A binder for the immunity protein Imm1 has two kinds of chemistry to satisfy at once. The site combines aromatic and aliphatic side chains, which need close nonpolar packing, with polar groups and exposed loop backbone, which need hydrogen-bond partners once water is pushed aside.

The target sequence: MTFRSKETLDAWIEEFQQFGYPLVVKVIPQDGSLGRDTGLVGITMMNAQTVTYIEPDVPGGNTWRITFESRDTDLRLGAGGALALSTELAMVSALCAFLETKSHAFVGEDPADADELRPD

The starting design, a 67-residue minibinder: SEEEERRATAEQAGQFIEDRERLTRKRAEELEAAGDDGEARRRIRAYYTPHIEPYGLMIENLIAFLQ

Folding the sequences together gives this model.
């Protein structure tokens, strides 16, 4: 069971980006009142227009899961768009696996919850 | 347009080829430095290989689309 700060997640994302993937990724802060992690990993999908993010399957767990939220309208792509989407999905899969590897190696941190209630 | 789509696809394939070569070189350099240390070599391969193999597949698919 480990706590992962936003700073830790930011560092992992920076390391992942050094592999060269042209995937748009950011850590999205979360309400710390619910658990051990202070963020989730948001992905800007260029070919799906679907809210997509990666978070632990359970708080503080080492297994990460990708969520593609429901859409209001159909997604319609030509052959090239589908190819571009498949490329993005391969990169999202690599990111999810990378986060799991980092989580398995990570020694926990003290919770950073004090910052949520302070000015600045 | 179809021509713009093909150009973007070719540019992406080129970028992925460069990244795959860079990662392959980094892995080779670290393996050379590790010498006969079996555990270090296993860690180096486990670190880089999962990010080299996807580039190969993506490159293949992009090139196939251009033909």
């Amino acid at each position: 069971m480990t706590f992962r700060s936003k700073e830790t997640l930011d560092a992992w994302i920076e390391e992942f980006q050094q592999f060269g993937y042209p995937l748009v990724v950011k850590v999205i802060p979360q309400d710390g009142s619910l658990g051990r992690d202070t963020g989730l990993v948001g992905i800007t999908m260029m070919n799906a227009q679907t809210v997509t993010y990666i978070e632990p399957d359970v708080p503080g767990g080492n297994t990460w899961r990708i969520t593609f939220e429901s859409r209001d309208t159909d997604l319609r792509l030509g052959a090239g768009g589908a190819l571009a989407l498949s490329t993005e999905l391969a990169m999202v899969s690599a990111l999810c696996a990378f986060l799991e590897t980092k989580s398995h190696a990570f020694v926990g941190e003290d919770p950073a919850d004090a910052d949520e209630l302070r000015p600045d | 347009s179809e021509e713009e789509e093909r150009r973007a696809t070719a540019e992406q394939a080129g970028q992925f080829i460069e990244d795959r070569e860079r990662l392959t070189r980094k892995r080779a350099e670290e393996l050379e430095a590790a010498g006969d240390d079996g555990e270090a070599r296993r860690r180096i391969r486990a670190y880089y290989t999962p990010h080299i193999e996807p580039y190969g597949l993506m490159i293949e698919n992009l090139i196939a689309f251009l033909q």

Nothing here was measured in a lab: both the structures and the effect of each mutation were computed.

The binder began with two helices against the site. Its R22, L23, Y47, H51 and Y55 gathered around the target's E15 to Y21 stretch, where a helix runs into a loop. Its E5, M58, L62 and F65 lay along the target helix spanning A79 to M91, and its F16 bridged the two regions. Each variant was built on the baseline, meaning the best design so far, and its mutations were kept only if it did better.

The first variant combined L23V, Y47M and F65Q. Following these mutations, the complex was predicted to be far less stable. In the baseline, binder L23 and Y47 had rested against target F19, with Y47 also hydrogen-bonding to target E15, while binder F65 covered target A79, G80 and L83. The variant could not be placed reliably, perhaps because it gave up nonpolar surface at both ends of the interface.

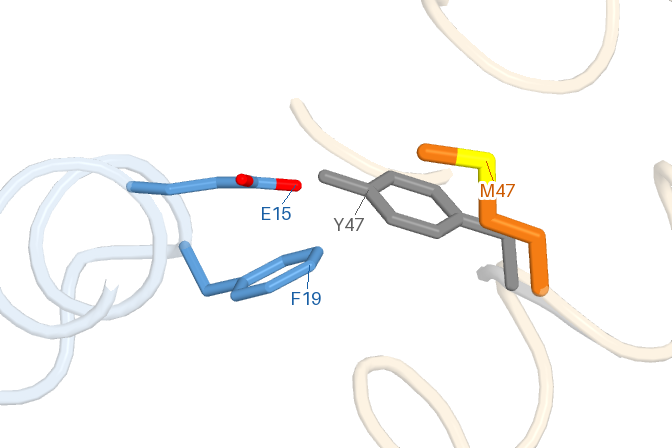
Y47M beside target E15 and F19, with the variant laid onto the baseline's pose, the old side chain in gray, the new one in orange and target residues in blue. Only one of the repeated predictions is pictured each time, with dashes for its possible hydrogen bonds; only those that persist from model to model count as bonds in the text.

Next came E5R, R22I and L23V. If I had to sum up the prediction in a word, it'd be worse, and by a wide margin. Binder E5 had touched target G80, and binder R22 had hydrogen-bonded to the backbone of target Q18 and F19. Isoleucine's side chain cannot make those bonds, but with three mutations and no trustworthy structure, the blame could not be divided.

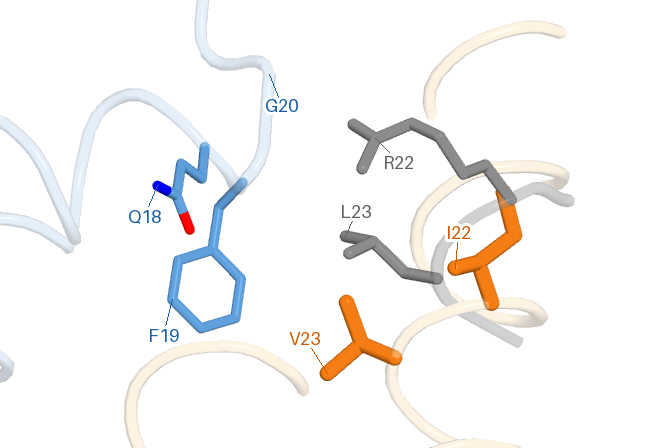
R22I and L23V near target Q18, F19 and G20.

Predicted affinity following F16M turned out far lower. The binder's phenylalanine had sat against target P22 and T87, and with methionine no convincing binding mode emerged. Since both are hydrophobic, the ring's flat, rigid shape probably mattered.

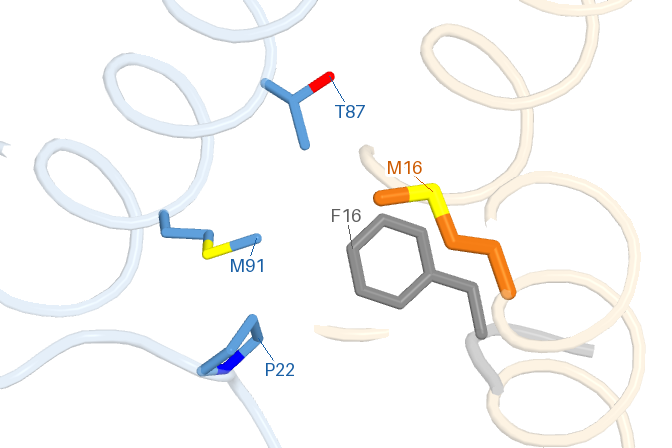
F16M with target P22, T87 and M91.

Bottom line on L23I with L62F: much poorer predicted binding. Binder I23 still met target F19, binder F62 reached target T87 as well as L83, and binder Y48 picked up a contact with target F19. These contacts did not explain the loss.

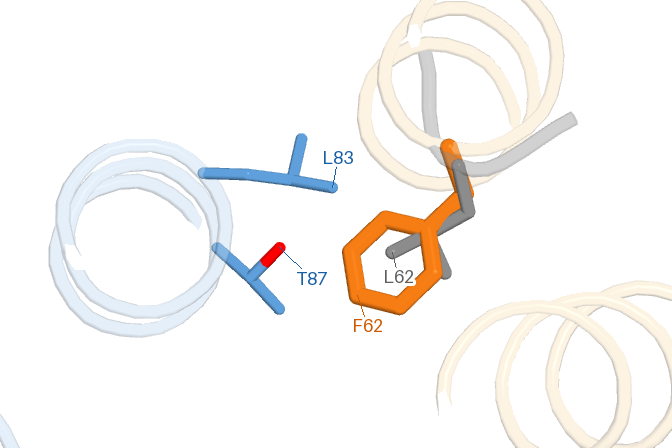
L62F next to target L83 and T87.

For the E5G and L23Q variant, the modelled interface bound far worse, and its geometry became uncertain. Glycine removed the side chain that had met target G80 and tends to loosen helices, while glutamine put a polar amide where leucine had covered target F19. Either could have been costly.

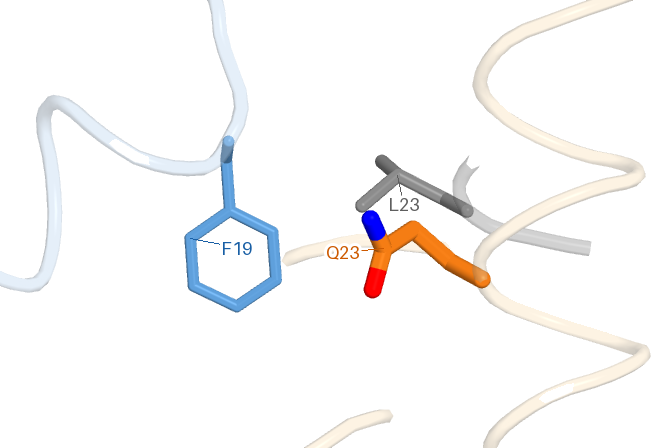
L23Q beside target F19.

Following H51F, the computed complex was far less stable. On the binder's second helix, H51 had nestled among target F16, F19, Y21 and F98, hydrogen-bonding to that tyrosine. Phenylalanine might seem at home among those rings, but the variant found no dependable fit. The pocket likely favored histidine's smaller ring, its polar nitrogens, or both.

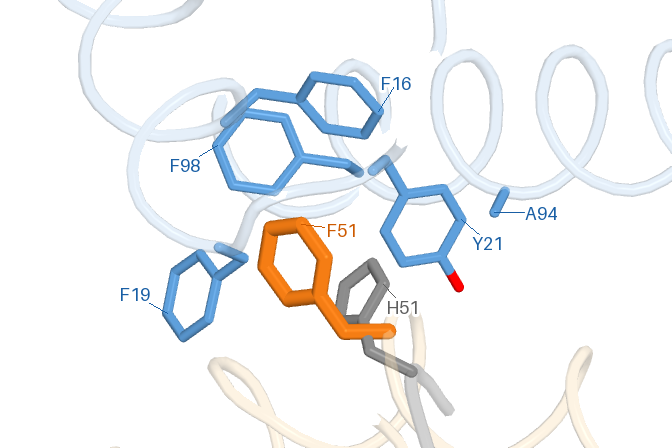
H51F among target F16, F19, Y21, A94 and F98.

Then came E30L, Y47R and F65L, and my short summary of the prediction would be much worse. Binder position 30 made no lasting contact either way. Binder R47 formed a salt bridge with target E15 but gave up the tyrosine's packing against target F19, and binder L65 touched target G80, L83 and A84 while losing A79.

Elsewhere, binder N61 gained hydrogen bonds to target S86 and T87, but binder F16 and L62 lost hold of target T87 and L83, respectively. The new polar bonds apparently did not pay for the rearrangement.

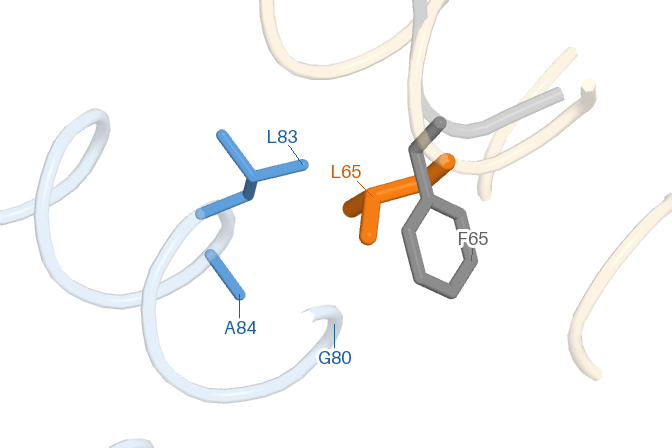
F65L with target G80, L83 and A84, the old binder laid onto the new pose.

With R22L alone, expected affinity turned out far lower. Leucine could not replace the arginine's hydrogen bonds to the backbone of target Q18 and F19, and the binder had no clear placement. Backbone carbonyls are often exposed where a helix ends, which may be why a long, positive donor suited this spot.

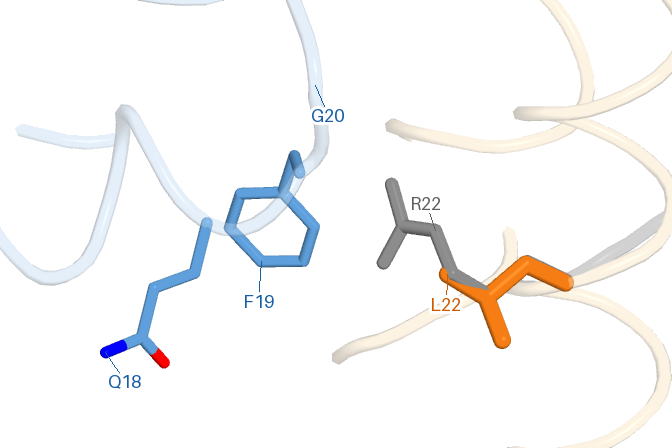
R22L near target Q18, F19 and G20, with the variant laid onto the baseline's pose.

The bottom line on L23M and F65I was far poorer computed binding. Both kept their positions hydrophobic, yet no reliable complex was found. Shape presumably counted, whether in the leucine against target F19 or in the broad ring over target A79, G80 and L83.

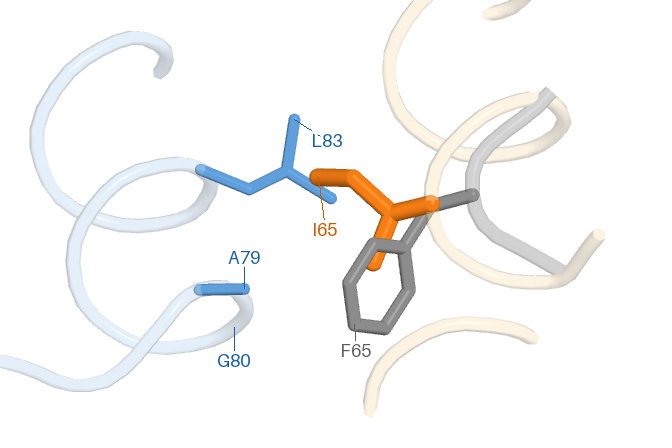
F65I by target A79, G80 and L83, with the variant laid onto the baseline's pose.

For the T9I variant, the interface was predicted to bind better. On the binder's first helix, threonine had only grazed target L83, whereas isoleucine settled against it. Trading a hydroxyl for a longer hydrocarbon branch plausibly gave that leucine a more compatible neighbor. T9I joined the baseline.

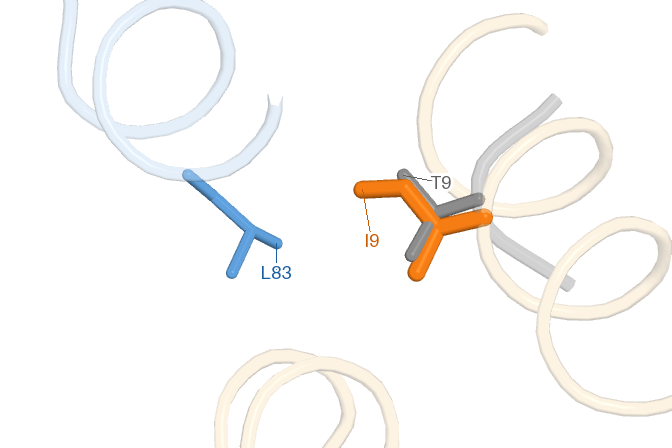
T9I beside target L83.

Following I9N, H51W and Y55M, the modelled complex was far less stable, with no well-defined arrangement. Asparagine made the new partner of target L83 polar, and tryptophan brought extra bulk to the histidine's aromatic pocket. Methionine lacked the hydroxyl with which binder Y55 had bonded to the backbone of target F19, G20 and Y21. Any of these could have contributed.

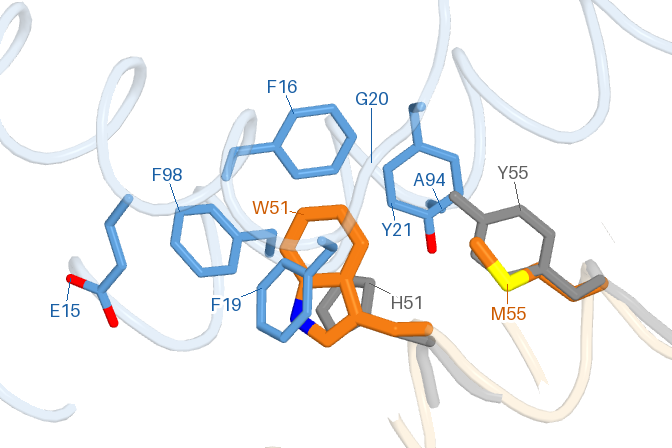
H51W and Y55M with target E15, F16, F19, G20, Y21, A94 and F98, the variant laid onto the baseline's pose.

If I had to give L57R one word, it'd be worse, going by the prediction. Neither leucine nor arginine held a steady contact with the target from this spot on the second helix, so the interface offered no explanation. The baseline still carried only T9I.

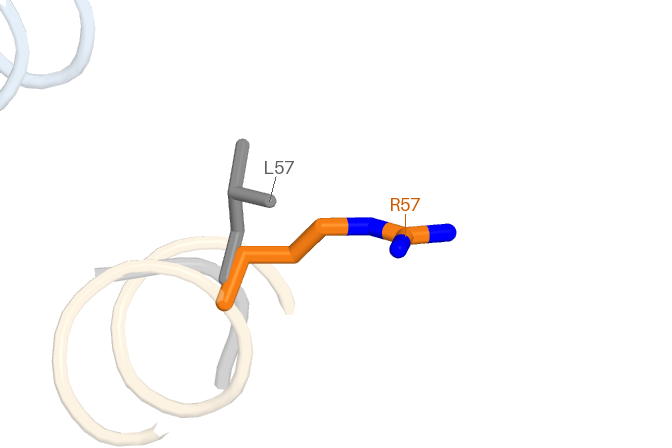
L57R, with no target residue close enough to be drawn.

Computed affinity following E5D and L23M turned out far lower. Binder E5 had only skimmed target G80 and G81, while binder L23 had leaned on target F19. A more flexible methionine may have fitted that ring less well, but the variant's placement was too uncertain to tell.

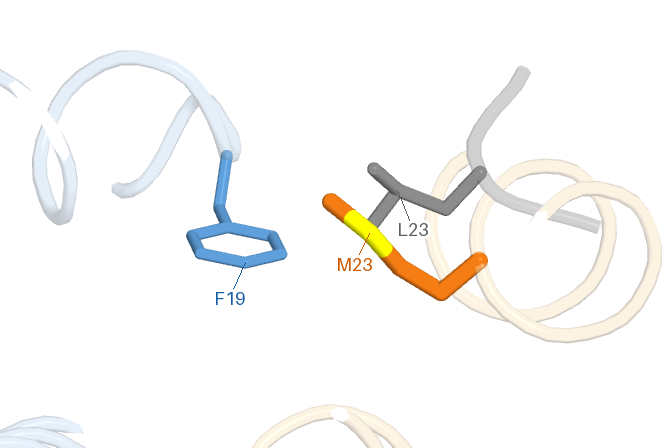
L23M beside target F19.

Bottom line on D19N and Y47H: greatly improved predicted binding. Binder D19 had merely brushed target G20, but asparagine hydrogen-bonded to its backbone, perhaps because an amide can donate a hydrogen where a carboxylate cannot. Binder H47 kept a ring against target F19 while dropping the tyrosine's hydrogen bond to target E15, and binder R22 lost its bond to the backbone of target F19. Neither mutation was tested alone, so the credit belonged to the pair, and both entered the baseline.

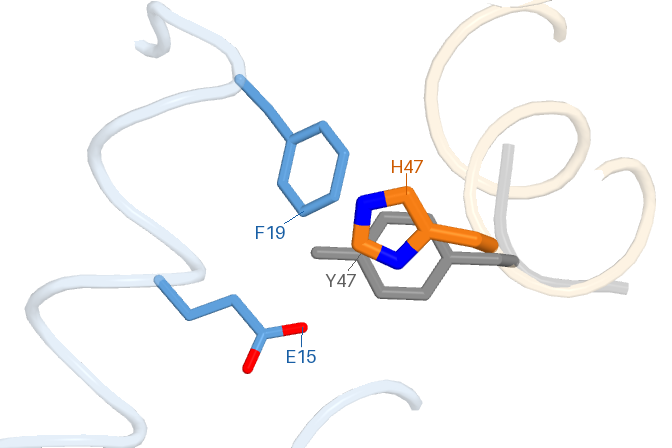
Y47H next to target E15 and F19.

For the I17K, P54N and L57R variant, the modelled interface bound better. Binder P54 had hardly reached target Y21 and A94, whereas asparagine hydrogen-bonded to target Y21 and the backbone of target A90. Removing a proline may also have steadied the second helix, though binder H51 lost touch with target F98. Binder positions 17 and 57 made no lasting contacts. All three mutations were kept, including L57R, which had hurt on its own, and their separate contributions remained unknown.

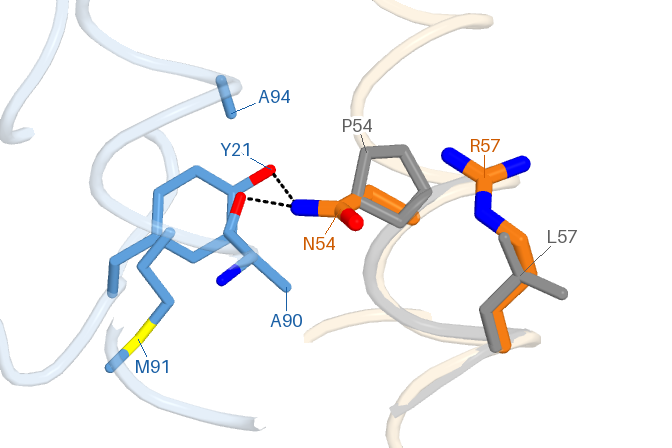
P54N and L57R with target Y21, A90, M91 and A94.

Following F16R and L23Y, the complex was expected to be far less stable. Binder R16 kept target P22 but lost T87. Binder Y23 still covered target F19, now joined by binder Y48, and bonded to the backbone of target Q18. However, binder N19 and R22 lost their bonds to the target backbone, possibly crowded out by the tyrosine.

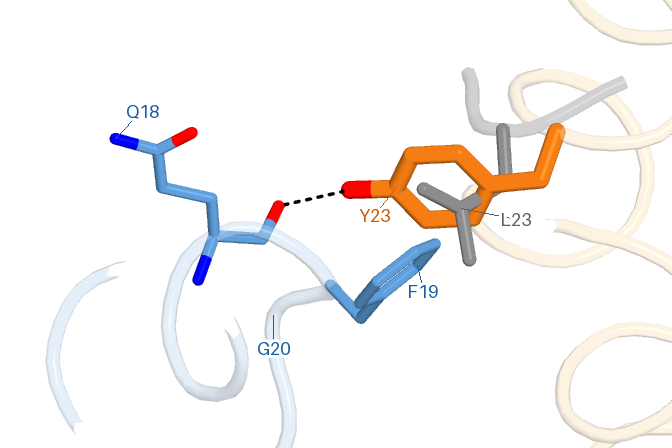
L23Y near target Q18, F19 and G20.

My word for the predicted effect of R22S, N54W and F65M would be worse. Binder S22 lost the bond to the backbone of target Q18. Binder W54 spread over target Y21, A90, M91 and A94, keeping the hydrogen bond to A90 but not to Y21. Binder M65 touched only target L83, and binder M58 and L62 also shed contacts. The added bulk seemingly could not offset these losses.

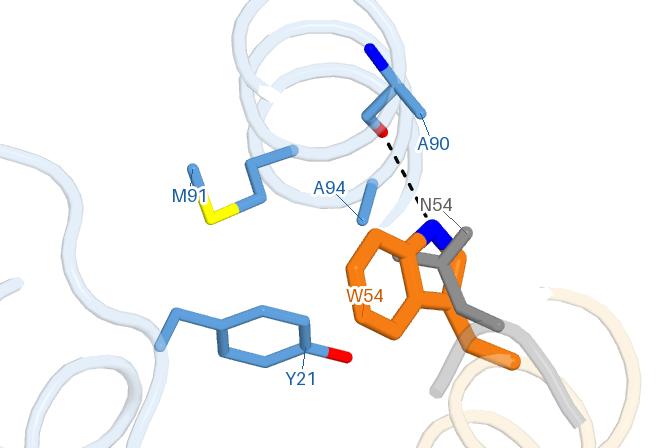
N54W among target Y21, A90, M91 and A94.

The best design carried T9I, I17K, D19N, Y47H, P54N and L57R. It was predicted to bind far better than the start, with a confidently modelled interface.

The final sequence: SEEEERRAIAEQAGQFKENRERLTRKRAEELEAAGDDGEARRRIRAHYTPHIENYGRMIENLIAFLQ

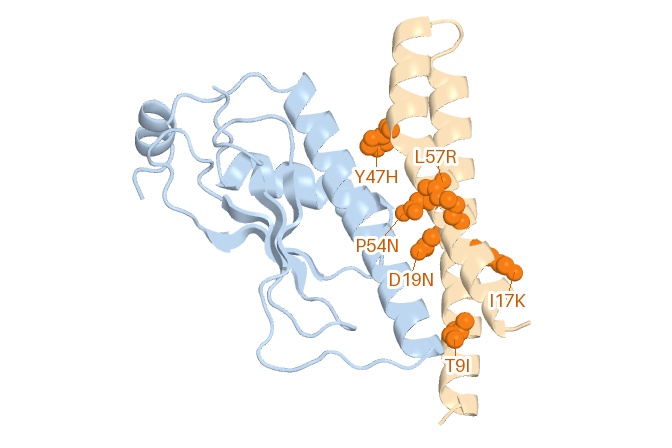
The whole final complex, with the target pale blue, the binder pale orange and the side chains that differ from the start as orange spheres.

Around the target's aromatic loop, the predictions favored a binder with leucine at 23 and histidine at 47 against target F19, histidine at 51 among the rings, and tyrosine at 55 beside target Y21. They also favored hydrogen-bond donors for the target backbone, supplied by binder N19, R22, N54 and Y55, although N19, H47 and N54 arrived only in combinations.

Along the target's A79 to M91 helix, they favored nonpolar cover from binder I9, F16, M58, L62 and F65. They argued against removing the ring at binder position 16, making 22 hydrophobic or enlarging the ring at 51, and every combination that replaced binder L23 or F65 fared worse. Matching shape and pairing polar groups appeared to count for more than adding bulk.